Fitting a nanobody to the helices of a bacterial ankyrin repeat protein

A surface that mixes oily and polar side chains asks two things of a binder: to cover the hydrophobic parts closely, and to offer partners to the polar groups it takes away from water. The site here, on a bacterial ankyrin repeat-containing protein, is such a surface, with leucines and a tryptophan lying among glutamines and glutamates. The binder is a 122-residue nanobody. All structures and changes in binding described here are computed, and none is measured.

Target sequence: MSALHNLVEQAYEQAKHGKWDPLLSEWSEWPQIARRCCHYQKASSGWTFLHQAAYFGHEAACRALIRAGASLDSMTGKEQTAADIARDQGHSRLAELLRRAAQVSKVHWVSPNDPDLLPSSSAWSEATERRAQEAMLVAYAGGVVRIAKGARYFADSFERTLVGWHGTYDPPCGMDGESALPTA

Starting nanobody: QVQLQESGGGSVQAGGSLTLSCAASGYTESIIIMGWFRQAPGKENEGVAAILVDTGYKTYADSVKGRFTISRDNAKDTVYLRMNSLKPEDTAIYYCASRTVDSGPSGRFAYWGQGTQVTVSS

The predicted pose of the binder on its target:
Amino acid sequence: MSALHNLVEQAYEQAKHGKWDPLLSEWSEWPQIARRCCHYQKASSGWTFLHQAAYFGHEAACRALIRAGASLDSMTGKEQTAADIARDQGHSRLAELLRRAAQVSKVHWVSPNDPDLLPSSSAWSEATERRAQEAMLVAYAGGVVRIAKGARYFADSFERTLVGWHGTYDPPCGMDGESALPTA
Amino acid sequence: QVQLQESGGGSVQAGGSLTLSCAASGYTESIIIMGWFRQAPGKENEGVAAILVDTGYKTYADSVKGRFTISRDNAKDTVYLRMNSLKPEDTAIYYCASRTVDSGPSGRFAYWGQGTQVTVSS
């Protein structure tokens, strides 16, 4: 096993014990560590970091994990999603947030298992304009959407990259070419 | 346990270039991140650049982005800091540091070199 994989296992034990602040600080500085963590699934229980964050009612951790590419549809060995865990623990607002985040997870808009790929989203009604600080590789429809450094792209309210049905990352237009996004 | 040895420091005029090296030895398979920090007289230690060894992912301080490049020779457990377009404010002692799996997920750099002086004259 690599040293990075061992670090992810140690991070999971910290998450399981509710020690979220050091993890979030590290993930902010090292997004590649966050991307590894969000894809980790404990073999014995089926729990992920997102399930742990949901159990503790930790919205900031949930958002960090979703942004890093965590799957909203992953199930524990007891067939529970993170939203189910949050609900069962009485975290009703967080459960609703997780259900809303999951509504954009479909066959084409995915949270990939590959930590080198960024998650995609179809929630254009929540679009916020961004500029790519580096080349981006976004998972979509079993392939990769490539966004060049400096290019304009859009992110949803969970910081996932918005991609249209044809793999475009420009905002959708009506049949007449008018943008579907709210005007400034 | 990990030992780190820097080399390549020295004096250069503004606009010049230097390349620092950091050789790691000991239990190098435990290393997660190798990085460069610097400390100017009377200032706090600041991160300059770091590389996540398993993936090659790199990060830089805003003050050096575009001028400094971190790289790694996997076969030699050696990290380099190529410093171009040097400015007098880059004058500092530069330290190589490593985070290992033994340091835990808190982000602490547990192993440090002795430092190498970089002096940029105007």

Numbering runs sequentially along each chain and follows no antibody scheme. At the start, the binder's Ile33 in CDR1 and Ala50, Leu52, Tyr57 and Thr59 in CDR2 gather around Trp30, in a target loop. In CDR3, Arg99 forms a salt bridge with target Glu26, while Val101 and Pro105 lie against the target's helices. Each step makes replacements in the running best and is compared with it.

Suppose someone swaps in I51N and Y57D. Is that a predicted upgrade for binding?

Prediction: No, a large downgrade. In CDR2, Tyr57 rests against target Trp30, Pro31 and Gln32, while Ile51 only grazes Trp30. The variant cannot be placed reliably on the target. Trading an aromatic ring for a small charged group plausibly uncovers the tryptophan, though neither replacement is tested alone.

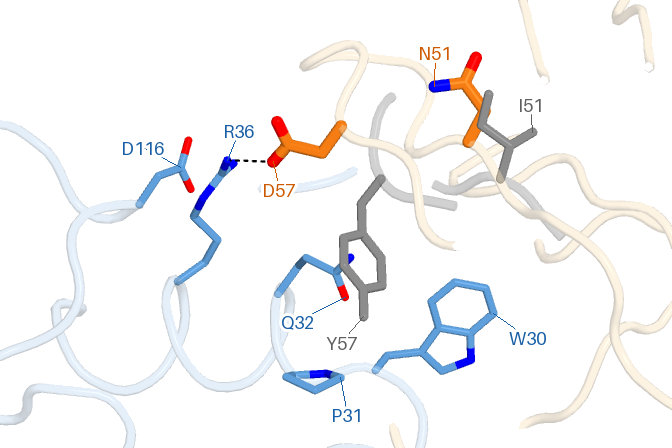
Y57D and I51N near target Trp30, Pro31 and Gln32, with old side chains in gray, new ones in orange and target residues in blue. The close-ups each come from a single predicted structure, whose polar contacts are dashed; the text follows the consensus of the predictions, so the two can differ.

Is the nanobody expected to bind better with I32L, L52I and Y57F?

Prediction: No, far worse. Binder Ile32 meets target Ala3 and Leu7, and binder Leu52 and Tyr57 both contact target Trp30 and Gln32. The replacements merely shift two branches and remove a hydroxyl, yet no dependable complex emerges. Shape may matter as well as hydrophobicity, but the contacts do not reveal the cause.

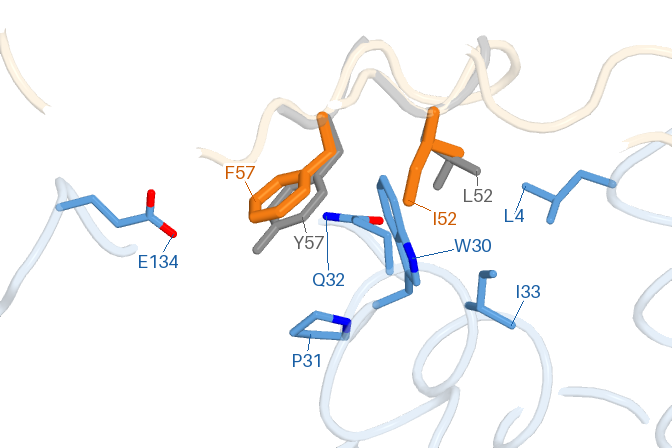
Y57F and L52I, overlaid on the earlier pose, near target Leu4, Trp30, Pro31 and Gln32.

I only have budget for variants predicted to improve binding. Does one with D54E, K58T and G107S qualify?

Prediction: It qualifies; computed binding goes up sharply. In CDR2, the longer Glu54 keeps Asp54's hydrogen bond to target Ser2 and its contact with Leu4, but loses the bond to Leu4's backbone. Binder position 58 has no steady contact before or after. In CDR3, Ser107 gains a hydrogen bond to target Glu29 where glycine had no lasting contact, which may contribute. All three replacements enter the running best.

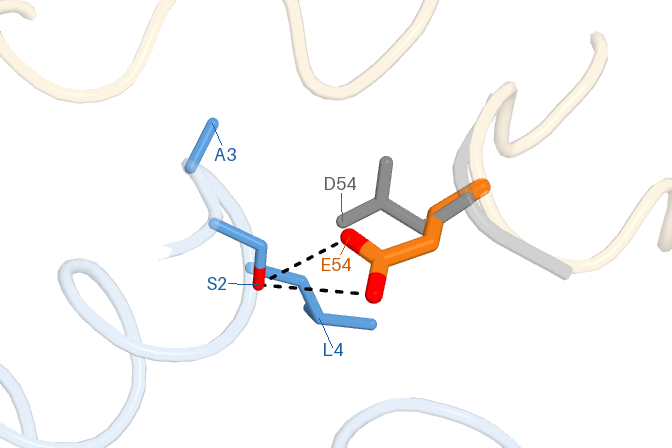
D54E beside target Ser2, Ala3 and Leu4.

Suppose I33E, L52V and R99W go in together. Is that an upgrade in modelled binding?

Prediction: No, a steep downgrade. Binder Ile33 and Leu52 flank target Trp30, and binder Arg99 pairs with target Glu26. The variant has no trustworthy placement. A charge beside the tryptophan, a shorter hydrophobic side chain and the loss of the salt bridge could each be responsible.

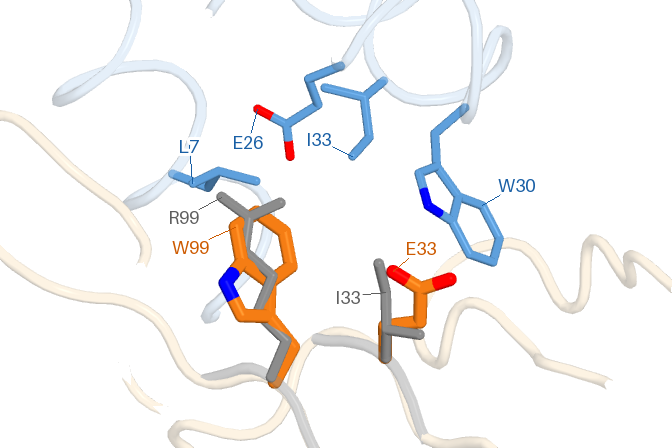
R99W and I33E, overlaid on the earlier pose, with target Leu7, Glu26, Trp30 and Ile33.

Does predicted binding get better with T55Q and V101H?

Prediction: No, much worse. In CDR2, Gln55 settles against target Leu4, which Thr55 only brushed. Binder His101 keeps valine's contacts with target Asn6 and Leu7, adds Ala3, and hydrogen bonds to Gln10 in place of valine's backbone bond. Elsewhere, however, binder Glu54 loses target Ser2 and Leu4, and binder Tyr57 leaves target Trp30 while bonding to Asp116. The local gains seem to come at the expense of more valuable contacts.

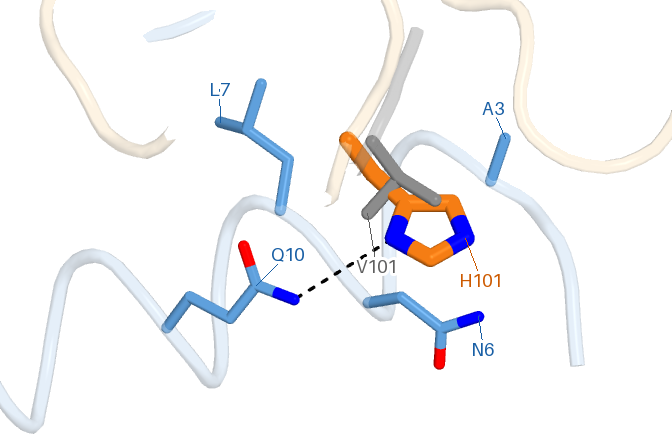
V101H among target Ala3, Asn6, Leu7 and Gln10.

My budget covers only predicted gains in binding. Does the pair T59V and R99L qualify?

Prediction: It doesn't; expected binding falls a long way. Binder Thr59 touches target Trp30, and valine replaces its hydroxyl with a methyl. Leucine cannot reproduce binder Arg99's salt bridge to target Glu26. No reliable complex forms, and the missing charge pair is a reasonable but unproven explanation.

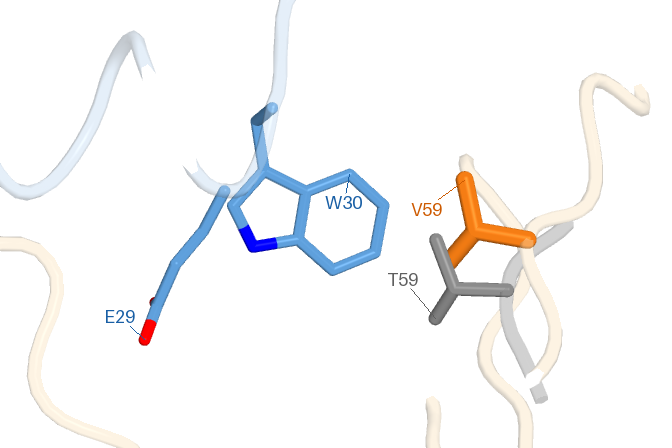
T59V next to target Glu29 and Trp30.

Suppose someone introduces V101K and S106D. Should we expect an upgrade for binding?

Prediction: No, a major downgrade. In CDR3, Val101 lies against target Asn6 and Leu7, and Ser106 just reaches target Glu26. The variant's position on the target is uncertain. Lysine would bring a charge next to the leucine, and aspartate might repel the glutamate.

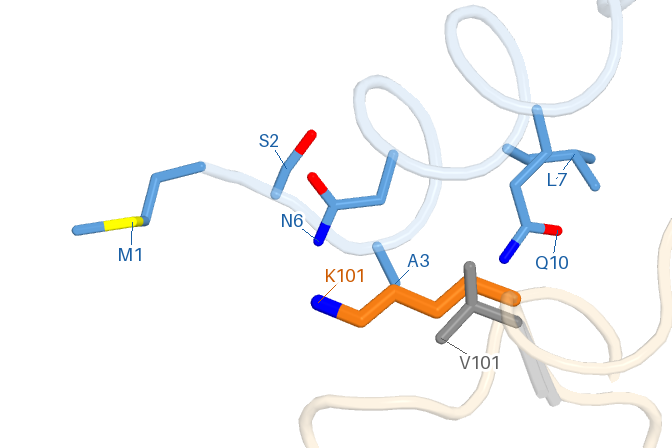
V101K, overlaid on the earlier pose, near target Ala3, Asn6, Leu7 and Gln10.

Is the nanobody predicted to hold the target better with S103N and P105L?

Prediction: Yes, better. In the running best, Pro105 of CDR3 leans only on target Gln14. Leu105 spreads across target Leu7, Ala11, Gln14, Leu23 and Glu26, while binder position 103 makes no steady contact in either form. Filling this partly hydrophobic patch on the helices is the likelier source of the gain, although the two replacements are not separated. Both are carried forward.

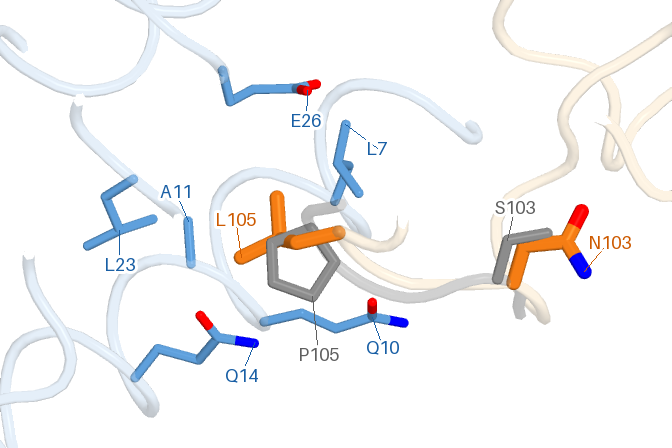
P105L and S103N with target Leu7, Ala11, Gln14, Leu23 and Glu26.

I can pay only for variants expected to bind better. Does one carrying E54V, Y57I and L105A qualify?

Prediction: It doesn't; modelled binding drops heavily. Three parts of the interface change at once: the binder's Glu54 bonds to target Ser2, its Tyr57 covers target Trp30, and its Leu105 spans the helical patch. Valine has no side-chain hydrogen bond to offer, and the other two replacements are smaller, which may explain why no convincing complex appears.

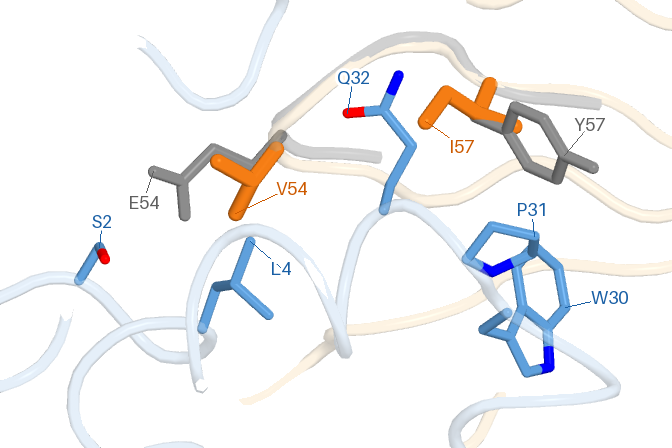
Y57I and E54V, overlaid on the earlier pose, with target Ser2, Leu4, Trp30, Pro31 and Gln32.

Suppose the replacements are I32T, I33G and I51V. Is that a computed upgrade for binding?

Prediction: No, a severe downgrade. Binder Ile32 contacts target Ala3 and Leu7, while binder Ile33 and, faintly, Ile51 touch target Trp30. The variant cannot be positioned with confidence. Each replacement removes hydrocarbon, so a loss of hydrophobic packing is a plausible reading.

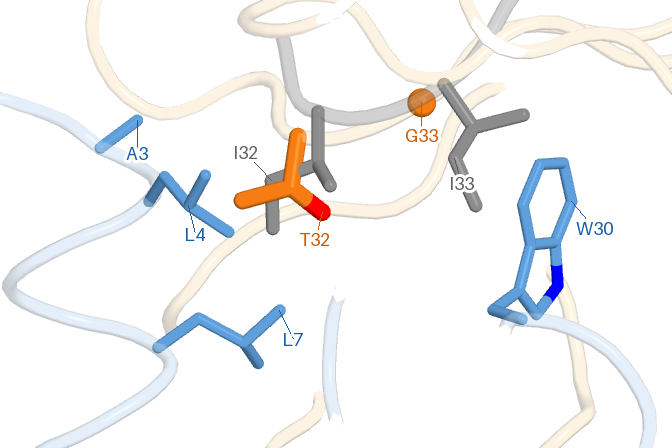
I32T and I33G facing target Ala3, Leu4, Leu7 and Trp30.

Does modelled binding get better with S30Y and L52Y?

Prediction: No, far worse. Ser30 in CDR1 hardly reaches target Ala3, whereas Leu52 in CDR2 nestles against the target's Trp30 and Ile33. A tyrosine ring may be too bulky for the leucine's place, but without a reliable structure for the variant that remains a guess.

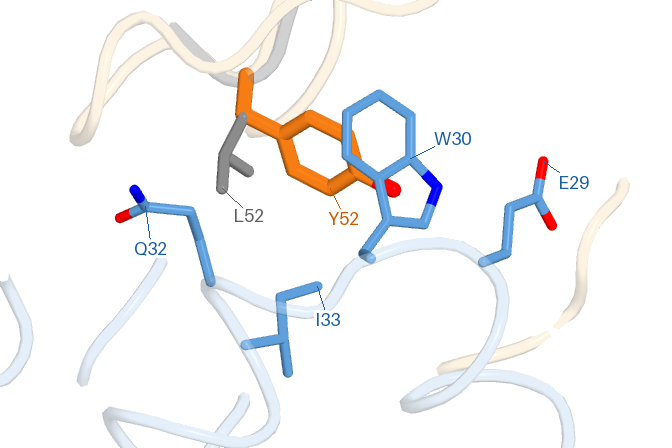
L52Y, overlaid on the earlier pose, beside target Glu29, Trp30, Gln32 and Ile33.

My budget is reserved for predicted improvements. Does the set I51L, L52Q and E54Q qualify?

Prediction: It doesn't; computed binding goes down greatly. In CDR2, Ile51 is marginal to the interface, but Leu52 contacts target Trp30 and Ile33, and Glu54 bonds to target Ser2. The variant finds no settled position. A polar amide may suit Leu52's oily neighbours poorly, though the other replacements could also count.

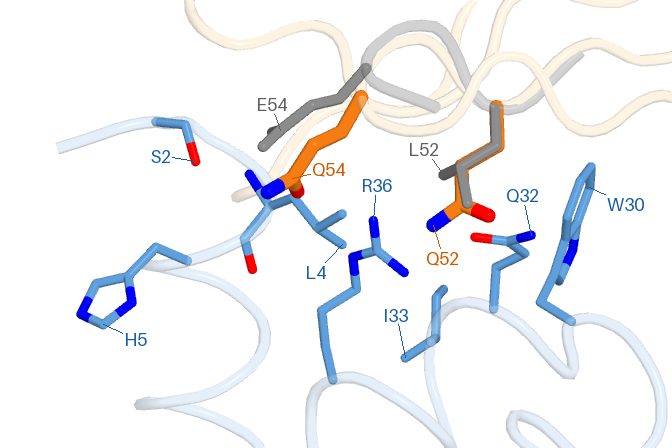
L52Q and E54Q, overlaid on the earlier pose, near target Ser2, Leu4, Trp30 and Ile33.

Suppose someone swaps in E54D, V101I and L105Y. Is an upgrade for binding expected?

Prediction: No, more of a wash. Binder Tyr105 covers much the same patch as leucine, adding target Gln10 and a hydrogen bond to Glu26. Binder Ile101 gains packing against target Leu7 and Gln10 but lacks valine's backbone bond to Gln10. Binder Asp54 trades the bond to target Ser2 for one to Leu4's backbone. Gains and losses may cancel, and the running best stays as it is.

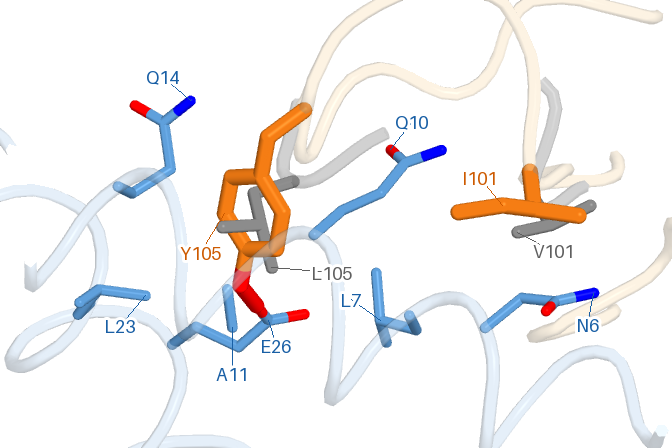
L105Y and V101I with target Asn6, Leu7, Gln10, Gln14, Leu23 and Glu26.

Is the nanobody predicted to bind better with E29Q and L105A?

Prediction: No, worse. The binder's own residue 29, in CDR1, skims target Ala3 as either glutamate or glutamine. Binder Ala105 only brushes target Leu7, Gln14 and Glu26, and no longer reaches Ala11 or Leu23 as leucine did. A lone methyl group is probably too small for this patch.

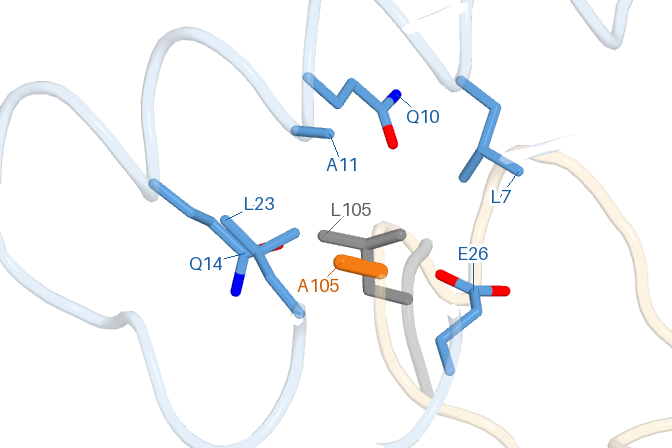
L105A opposite target Leu7, Ala11, Gln14, Leu23 and Glu26.

I only have budget for computed gains in binding. Does the pair I51Y and T55V qualify?

Prediction: It doesn't; predicted binding is flat. In CDR2, Tyr51 gives up isoleucine's faint touch on target Trp30, while Val55 keeps threonine's contact with target Gln32 and adds Arg36. These changes appear peripheral, or they offset each other. Neither is kept.

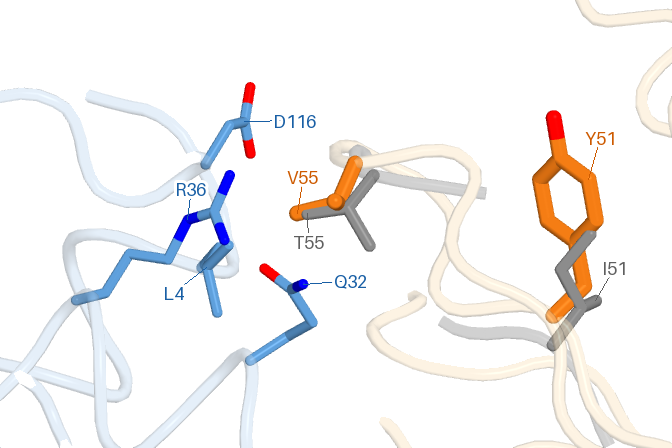
T55V and I51Y with target Leu4, Gln32 and Arg36.

Suppose I33T, T55S and G104P are made together. Is that a predicted upgrade for binding?

Prediction: No, a large downgrade. The binder's Ile33 meets target Trp30, its Thr55 meets target Gln32, and its Gly104 passes lightly by target Leu7 and Gln10. No credible arrangement is found for the variant. Thr33 offers the tryptophan less hydrophobic surface, and proline could distort CDR3, so the cause remains open.

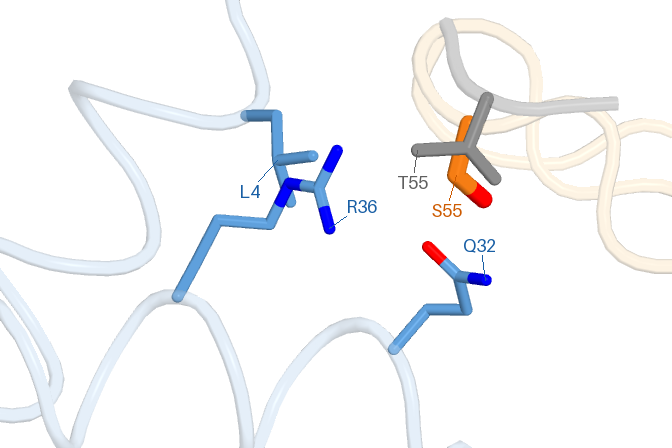
T55S, overlaid on the earlier pose, near target Leu4, Gln32 and Arg36.

Is the nanobody expected to bind the target better with I32L and L105I?

Prediction: Yes, better. In CDR1, Leu32 retains target Ala3 and Leu7 and adds Leu4. In CDR3, Ile105 retains all of leucine's partners and adds target Pro22. Nearby, binder Val101 now contacts target Leu7, and binder Ser106 rests on target Pro22 and makes a backbone hydrogen bond to Glu26. The altered branching seems to seat the loops more closely. Both replacements are kept, and I32L now looks a less likely cause of the earlier loss alongside L52I and Y57F.

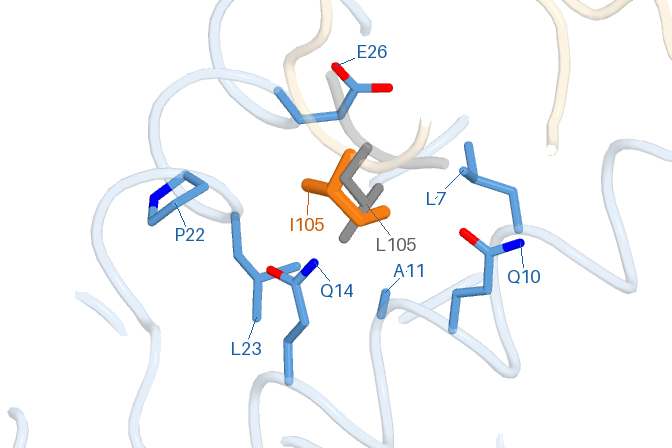
L105I among target Leu7, Ala11, Gln14, Pro22, Leu23 and Glu26.

This last running best is the best design overall. It differs from the start by I32L, D54E, K58T, S103N, P105I and G107S. It is predicted to bind far better than the starting nanobody, and its interface is modelled with confidence.

Final nanobody: QVQLQESGGGSVQAGGSLTLSCAASGYTESILIMGWFRQAPGKENEGVAAILVETGYTTYADSVKGRFTISRDNAKDTVYLRMNSLKPEDTAIYYCASRTVDNGISSRFAYWGQGTQVTVSS

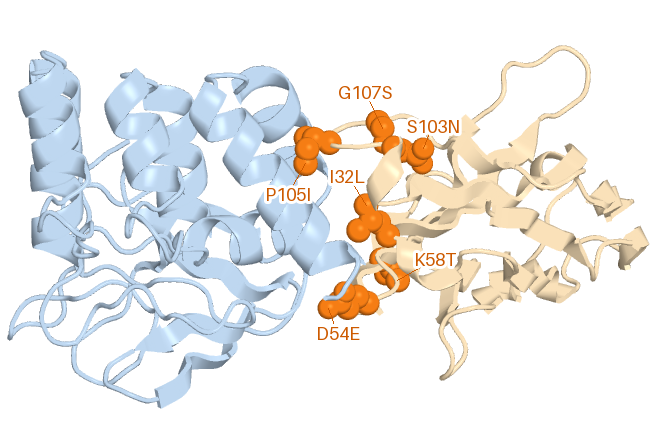
The whole final complex, with the target in pale blue, the binder in pale orange and side chains that differ from the start as orange spheres.

What does this target want from a binder? Every step combines replacements, so preferences at single positions are inferences. The predictions favor a largely hydrophobic collar around target Trp30, made of binder Ile33, Ala50, Leu52, Tyr57 and Thr59. Every variant that alters position 33, 52, 57 or 59 has far worse predicted binding, even when the chemistry changes little.

Along the helices, the predictions favor leucine at binder position 32, against target Ala3, Leu4 and Leu7, and a substantial hydrophobic side chain at 105, reaching target Ala11 and Leu23. Isoleucine fills that role in the best design, leucine and tyrosine appear workable, and alanine seems too short. A compact aliphatic residue suits binder position 101.

Around this packing, the favored designs pair binder Arg99 with target Glu26 and binder Glu54 with target Ser2, and the best also has backbone hydrogen bonds linking binder Val101 and Ser106 to target Gln10 and Glu26. The predictions argue against removing the arginine, putting charges at the hydrophobic positions, shrinking the side chains that cover the tryptophan, and gaining new contacts at the cost of established ones.